Side-chain substitutions in a nanobody modelled against a DtxR-type helix-turn-helix protein

The target was an HTH DtxR-type domain-containing protein from Eubacteriales, possibly a single domain of it: MKKNQSVEDYLECILLLSRESEFVHRVDVARKIGVSQPAVQKAIKILQSGGFVECDGLHIYLTKSGLDYAEKVYERHCTLEKFLVFLGVNGADAETDACEIEHVISDATFAAIKKFVSEK

The starting binder was a nanobody (VHH) of 115 residues: QVQLQESGGGLVQPGGSLRLSCAASGSYIWRLDFGWYRQPPGKQREWVATIKSDGSTNYADSVKGRFAISRDNAKNTVYLQMNDLKPEDTAVYYCNAERFNWESWGQGTQVTVSS

In silico complex, binder last:
Amino acid sequence: MKKNQSVEDYLECILLLSRESEFVHRVDVARKIGVSQPAVQKAIKILQSGGFVECDGLHIYLTKSGLDYAEKVYERHCTLEKFLVFLGVNGADAETDACEIEHVISDATFAAIKKFVSEK
Amino acid sequence: QVQLQESGGGLVQPGGSLRLSCAASGSYIWRLDFGWYRQPPGKQREWVATIKSDGSTNYADSVKGRFAISRDNAKNTVYLQMNDLKPEDTAVYYCNAERFNWESWGQGTQVTVSS
């Protein structure tokens, strides 16, 4: 069974969609990730309460702090995935494990991993 | 791990249509780019079409206007709609999933265009 999408996965999705279009709708997020709109709405409420997104009717937009956090999450996911593949982890496991690891490591640990990946 | 299984191949007359499916398992596909490739009898595998995670598509010149690649992330499936099929489209068709540092391939499905 695949793990549930984290709130940070939704934030990453909103970031990527906002790079493609001026406006992001809940249905676009649901369609991109492949989940129900109620699941999207639940995640949006959490992100709103954290100050990361705001809604204007059907439109979702990133706040300044939301953009900063979304870019951080996206970088951590990609960097950790590359690191795990370098260690010999297959692609699908590397993607899944990167999602889990990014939630639990310190900024210092990530910085060390990032430096290692960039020097290879 | 991402496993890919193609289906929808078969025998079809020239001018006919087929829709190939590529079912993914083992991961959500929304971060992945996908491609269709084909290997004609006695020839090297060649690129047919790509659909990126952002939905953008690109096609080989030989299939533009006849083939359409699409994705349904909710069903974890990618499709290749093939219209106006020609004998030269006869090949084993392969689905490919790609991430910037890894890729996965399906087993292939045979498409035969013959009268």

The site comprised the target's N-terminal residues, a helical surface around E12, K32 and I33, and a stretch from H77 to C99 that included the loop around G91. In the starting design, the binder's CDR1 met the first two regions and reached E95 in the third, CDR2 lay beside target E20 and K32, and CDR3 covered target C78, E81, K82 and the loop. Residues are numbered sequentially along each chain, not by an antibody scheme. All structures and binding outcomes here were computed predictions, and none was measured experimentally. Each trial was compared with the parent, meaning the best design up to that point.

Trial 1 combined S27Y/R99N, and predicted affinity fell. In the parent, S27 of CDR1 only grazed target K2 and E95, while R99 of CDR3 formed a salt bridge with target E81. The variant could not be placed on the target with confidence, so its contacts were unknown. Asparagine lacks the charge for that bridge and tyrosine needs much more room than serine, so either substitution could have been responsible.

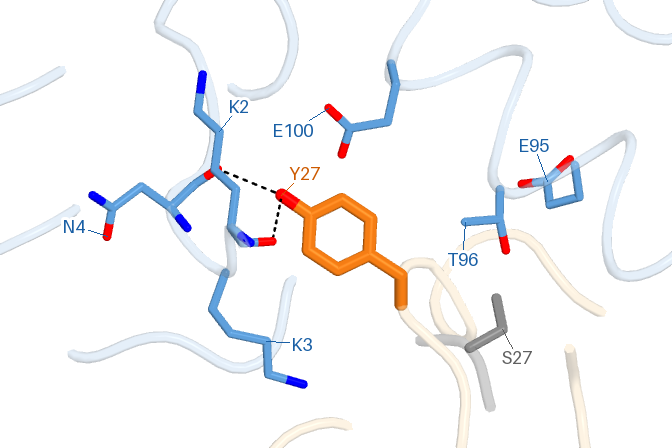
S27Y is shown near target K2, E95 and T96, with the old side chain in gray, the new one in orange and target residues in blue. Throughout, dashed lines are the polar contacts of just the one model drawn; a bond that most other predictions lack is treated as absent in the text.

In trial 2, F100N alone weakened the modelled interaction. The CDR3 phenylalanine had rested against target C78 and K82, and without it no reliable pose emerged. A cysteine and the hydrocarbon stem of a lysine offer a nonpolar surface, which a small polar amide probably covered less well than an aromatic ring.

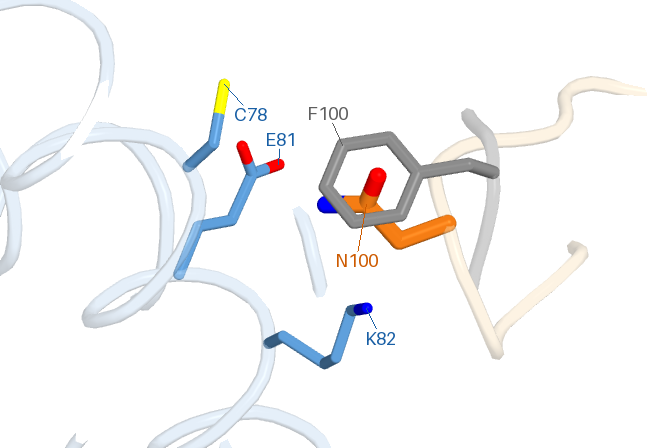
F100N is shown with target C78, E81 and K82.

S27P/R31E, in trial 3, came out behind in the prediction. The binder's R31, in CDR1, had formed salt bridges with target D9, E12 and E95 and lain against H77. Glutamate would bring a negative charge into this acidic cluster, a plausible reason why the binding mode became uncertain. Proline at the lightly engaged position 27 might also have distorted the loop.

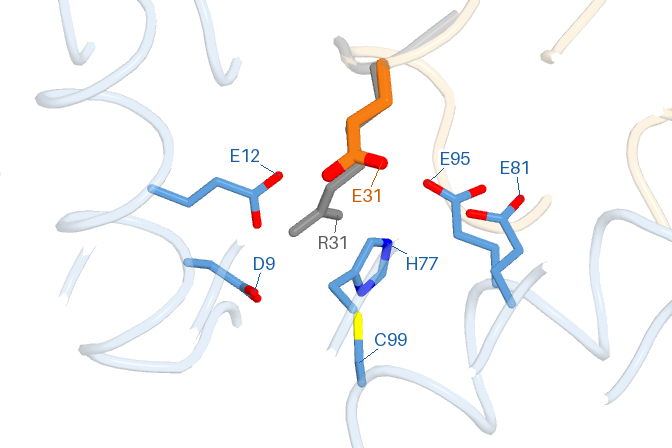
R31E is shown on the parent's pose, among target D9, E12, H77 and E95.

With R31H/W102Q in trial 4, predicted affinity dropped, and the complex was again poorly defined. Histidine is shorter than arginine and mostly uncharged, so it was unlikely to sustain the same salt bridges. W102 of CDR3 had hydrogen-bonded to target E81 and packed against G91, and glutamine removed its ring. The two effects could not be separated.

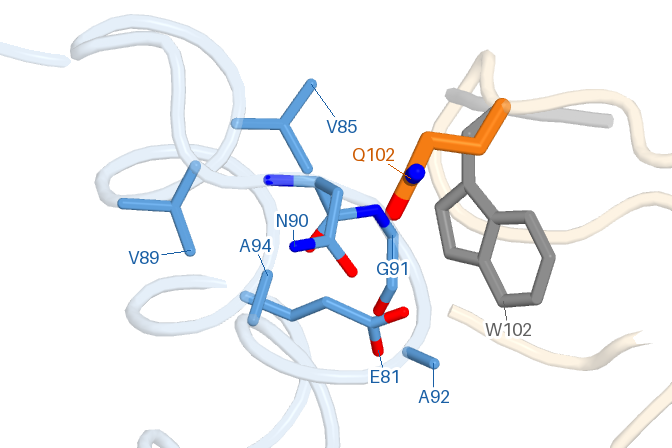
W102Q is shown on the parent's pose, beside target E81, V85 and G91.

Trial 5 introduced S53R/D54E into CDR2, and the modelled interaction became weaker. S53 had bonded through its backbone to target K32, and D54 had sat near the like charge of target E20. No dependable pose was available to explain the result. Arginine would have put a positive charge near the lysine, however, and glutamate would have kept the negative charge near E20.

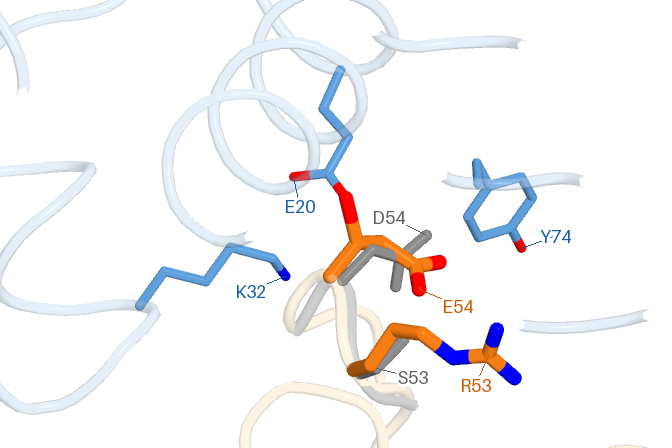
S53R/D54E is shown with target E20, K32 and Y74.

The pair W30E/F100K fell behind the parent in the prediction in trial 6. W30 of CDR1 had packed against target E12, C13, K32 and I33, and F100 against target C78 and K82. Both rings were replaced by charged groups, each near a target residue of the same sign. Lost packing and repulsion were both reasonable explanations for a variant that found no convincing placement.

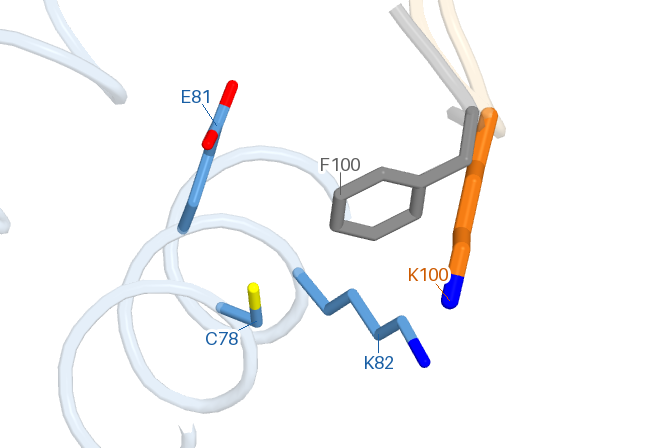
F100K is shown on the parent's pose, next to target C78, E81 and K82.

Trial 7, D54S/R99E, lowered predicted affinity and left the pose unresolved. Serine removed the binder's negative charge near target E20, which might have been useful, but glutamate at position 99 exchanged the partner of target E81 for a like charge. Any benefit in CDR2 could thus have been masked. The starting design remained the parent.

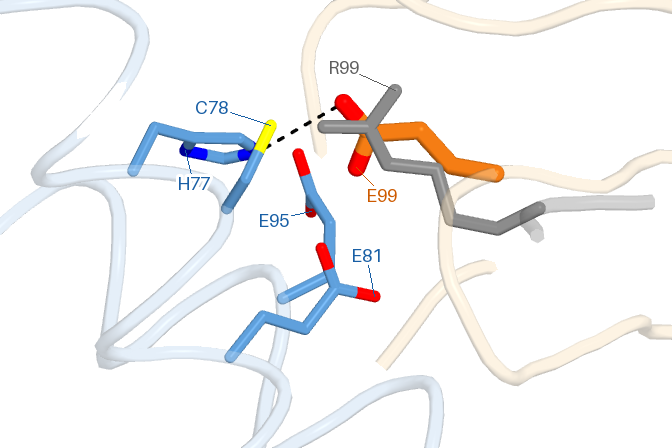
R99E is shown with target H77, C78, E81 and E95.

In trial 8, G26H/S104L made the modelled interaction much stronger. G26 of CDR1 had brushed target A92, whereas histidine lightly touched target M1 and K2. S104 of CDR3 had made no persistent contact, whereas leucine just reached target A92. The binder's W102 also gained packing against target V85. These modest changes did not account for so large a gain, and neither substitution was tested alone. The larger side chains may have helped settle the loops at the edge of the site. Both were carried forward in the new parent.

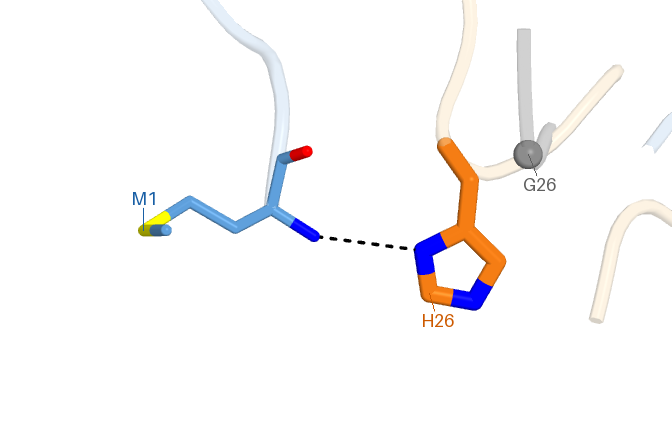
G26H is shown beside target M1.

Predicted affinity declined with S27A/S53G in trial 9. Alanine gave up the faint contacts of S27 with target K2 and T96, while glycine kept the backbone hydrogen bond from position 53 to target K32. Elsewhere, the binder's Y28 lost its hydrogen bond to the target K3 backbone, framework N76 lost its bond to target K2, and N101 left target V85. A new bond from W102 to the target G91 backbone evidently did not compensate. The scattered losses suggested a small shift of the binder, which either substitution might have caused.

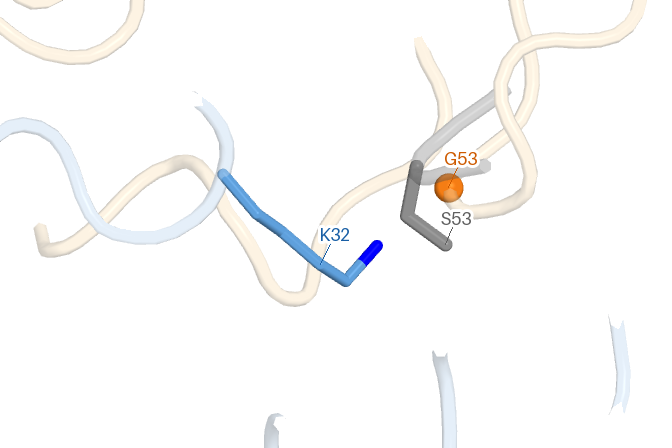
S53G is shown with target K32.

Y28F/S53A, in trial 10, left predicted affinity essentially unchanged. Y28 of CDR1 had packed among target K2, Q5, I33 and V35 and hydrogen-bonded to the K3 backbone. Phenylalanine kept that packing and touched K3, but made no such bond. Alanine at position 53 preserved the backbone bond to target K32. The binder's R99 gained a hydrogen bond to target H77, and N76 lost its bond to target K2. Both hydroxyl groups therefore appeared dispensable, barring offsetting effects, and the parent was retained.

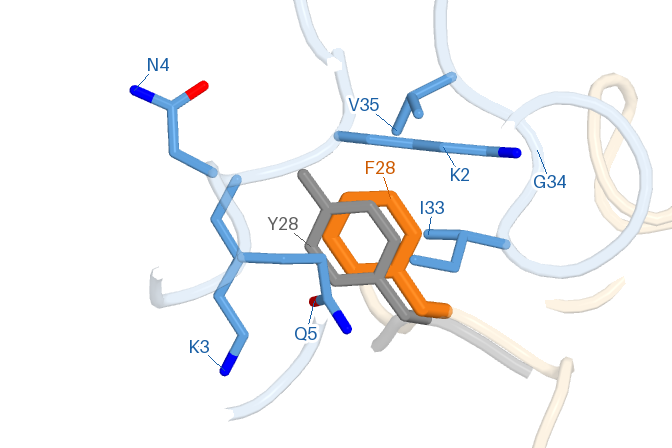
Y28F is shown with target K2, K3, Q5, I33 and V35.

Trial 11 paired Y28G/N101V, and the variant came out far behind in the prediction. Glycine made no lasting contact where tyrosine had lain between the target's N-terminus and its I33 and V35, and the bond from binder N76 to target K2 disappeared. In CDR3, valine packed against target K82 and V85 just as N101 had. The contacts pointed to the missing ring as the likelier cause, although the pair did not isolate it.

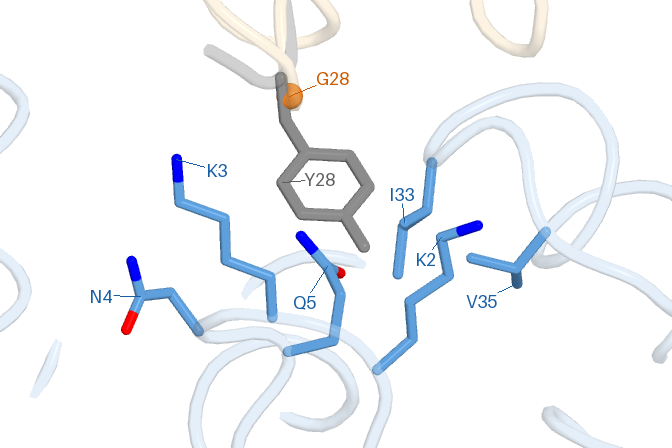
Y28G is shown with target K2, K3, Q5, I33 and V35.

Predicted affinity fell sharply with Y28Q/R99K in trial 12. Glutamine hydrogen-bonded to target Q5 but lost the tyrosine's packing and its bond to K3. Lysine kept the salt bridge to target E81 and added one to E95, while the binder's R31 exchanged target E95 for target E102. Binder V2 and S27 gained hydrogen bonds to target D93 and T96, respectively, but F100 lost target C78 and N76 lost its bond to target K2. The new polar contacts apparently could not replace the aromatic packing, though the lysine may also have disturbed the charge network.

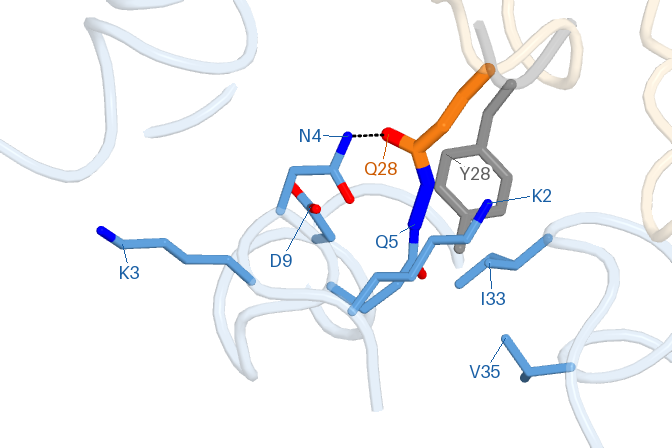
Y28Q is shown with target K2, K3, Q5, I33 and V35.

The single substitution F100H, in trial 13, gave a weaker modelled interaction. Phenylalanine in this parent packed against target C78, E81 and K82, and histidine retained only C78 and K82. Together with F100N, this suggested that the position needed a sizeable nonpolar face, which even a smaller, more polar aromatic ring did not fully supply.

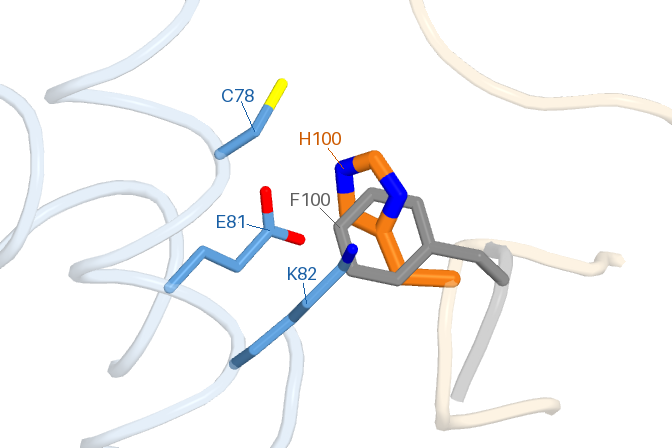
F100H is shown against target C78, E81 and K82.

N101E reduced predicted affinity in trial 14. Asparagine had packed against target K82 and V85, whereas glutamate only skimmed V85 and formed no salt bridge with the lysine. An unpaired carboxylate may have been poorly suited to a spot beside a valine and not far from target E81.

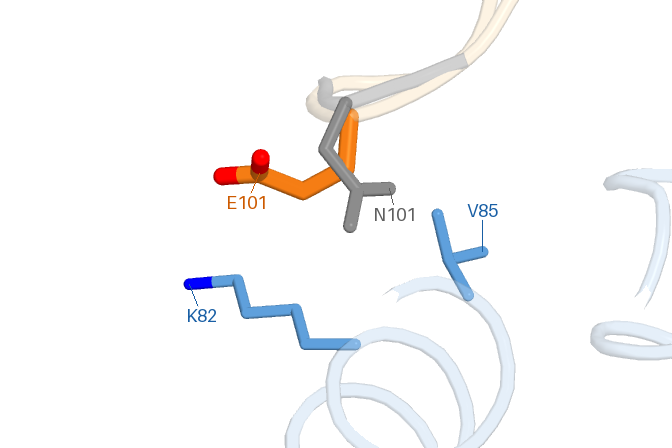
N101E is shown with target K82 and V85.

In trial 15, Y28W raised predicted affinity. Tryptophan retained the packing against target K2, Q5, I33 and V35 and the hydrogen bond to the K3 backbone, and also packed against K3. The indole offers a broader surface than tyrosine while still carrying a hydrogen-bond donor, which probably explained its advantage. This reading agreed with the tolerance of phenylalanine and the poor showing of the variants with glycine or glutamine. W28 became part of the parent.

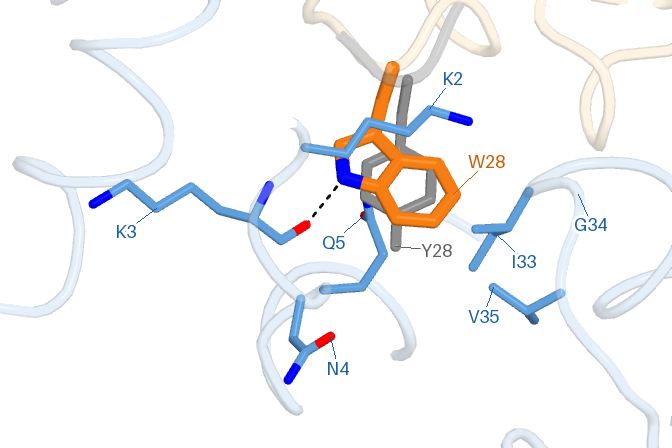
Y28W is shown with target K2, K3, Q5, I33 and V35.

Trial 16 brought W102A/E103K into CDR3, and the variant came out ahead in the prediction. W102 had hydrogen-bonded to target E81 and packed against V85, G91 and A92. Alanine lost the E81 bond, but packed against target V85 and N90 and formed a backbone-to-backbone hydrogen bond with G91. E103 had made no stable contact, and lysine lightly touched target N90 and G91. Binder V2 gained packing and a backbone bond with target D93, and S27 bonded to target T96, while N101 withdrew from target K82 and V85. The smaller side chain may have let the backbone approach the target loop, and the charge reversal may have suited the acidic surroundings. Both substitutions were kept, with their separate contributions unknown.

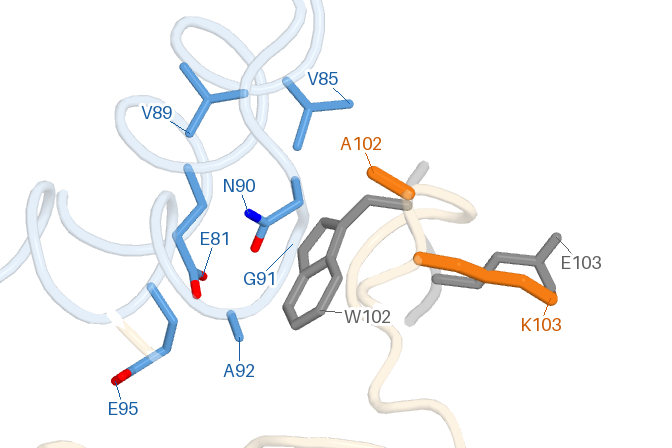
W102A/E103K is shown with target E81, V85, N90, G91 and A92.

The best design overall thus carried G26H/Y28W/W102A/E103K/S104L. It had a confidently modelled interface and a much higher predicted affinity than the starting nanobody.

Its sequence was: QVQLQESGGGLVQPGGSLRLSCAASHSWIWRLDFGWYRQPPGKQREWVATIKSDGSTNYADSVKGRFAISRDNAKNTVYLQMNDLKPEDTAVYYCNAERFNAKLWGQGTQVTVSS

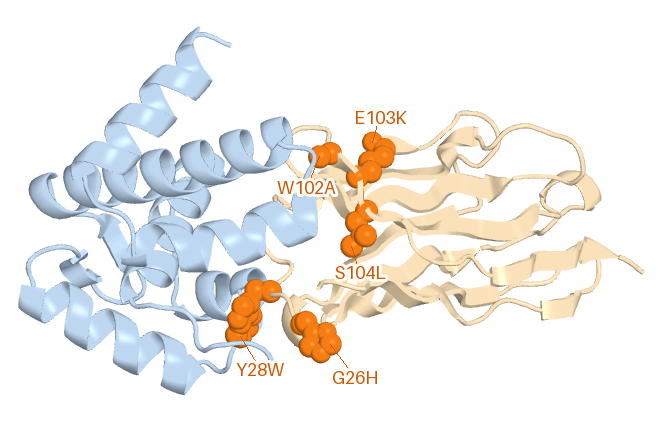
The whole final complex is shown with the target in pale blue, the binder in pale orange and the side chains that differ from the start as orange spheres.

Taken together, the predictions favored a large aromatic residue at binder position 28, best of all tryptophan, between the target's N-terminus and its I33 and V35. They also favored phenylalanine at position 100, against target C78, E81 and K82. The interface rested further on the binder's W30 over target C13 and I33, its R31 among target D9, E12 and E95, and its R99 beside target E81, although these were only ever changed in pairs. Position 53 bonded to target K32 through its backbone, with serine or alanine serving about equally well. At the edges, the predictions favored histidine at 26 together with leucine at 104, and alanine at 102 together with lysine at 103. They argued against removing the ring at 28, placing polar residues at 100 or glutamate at 101, and, less directly, against replacing either interface arginine with an acid.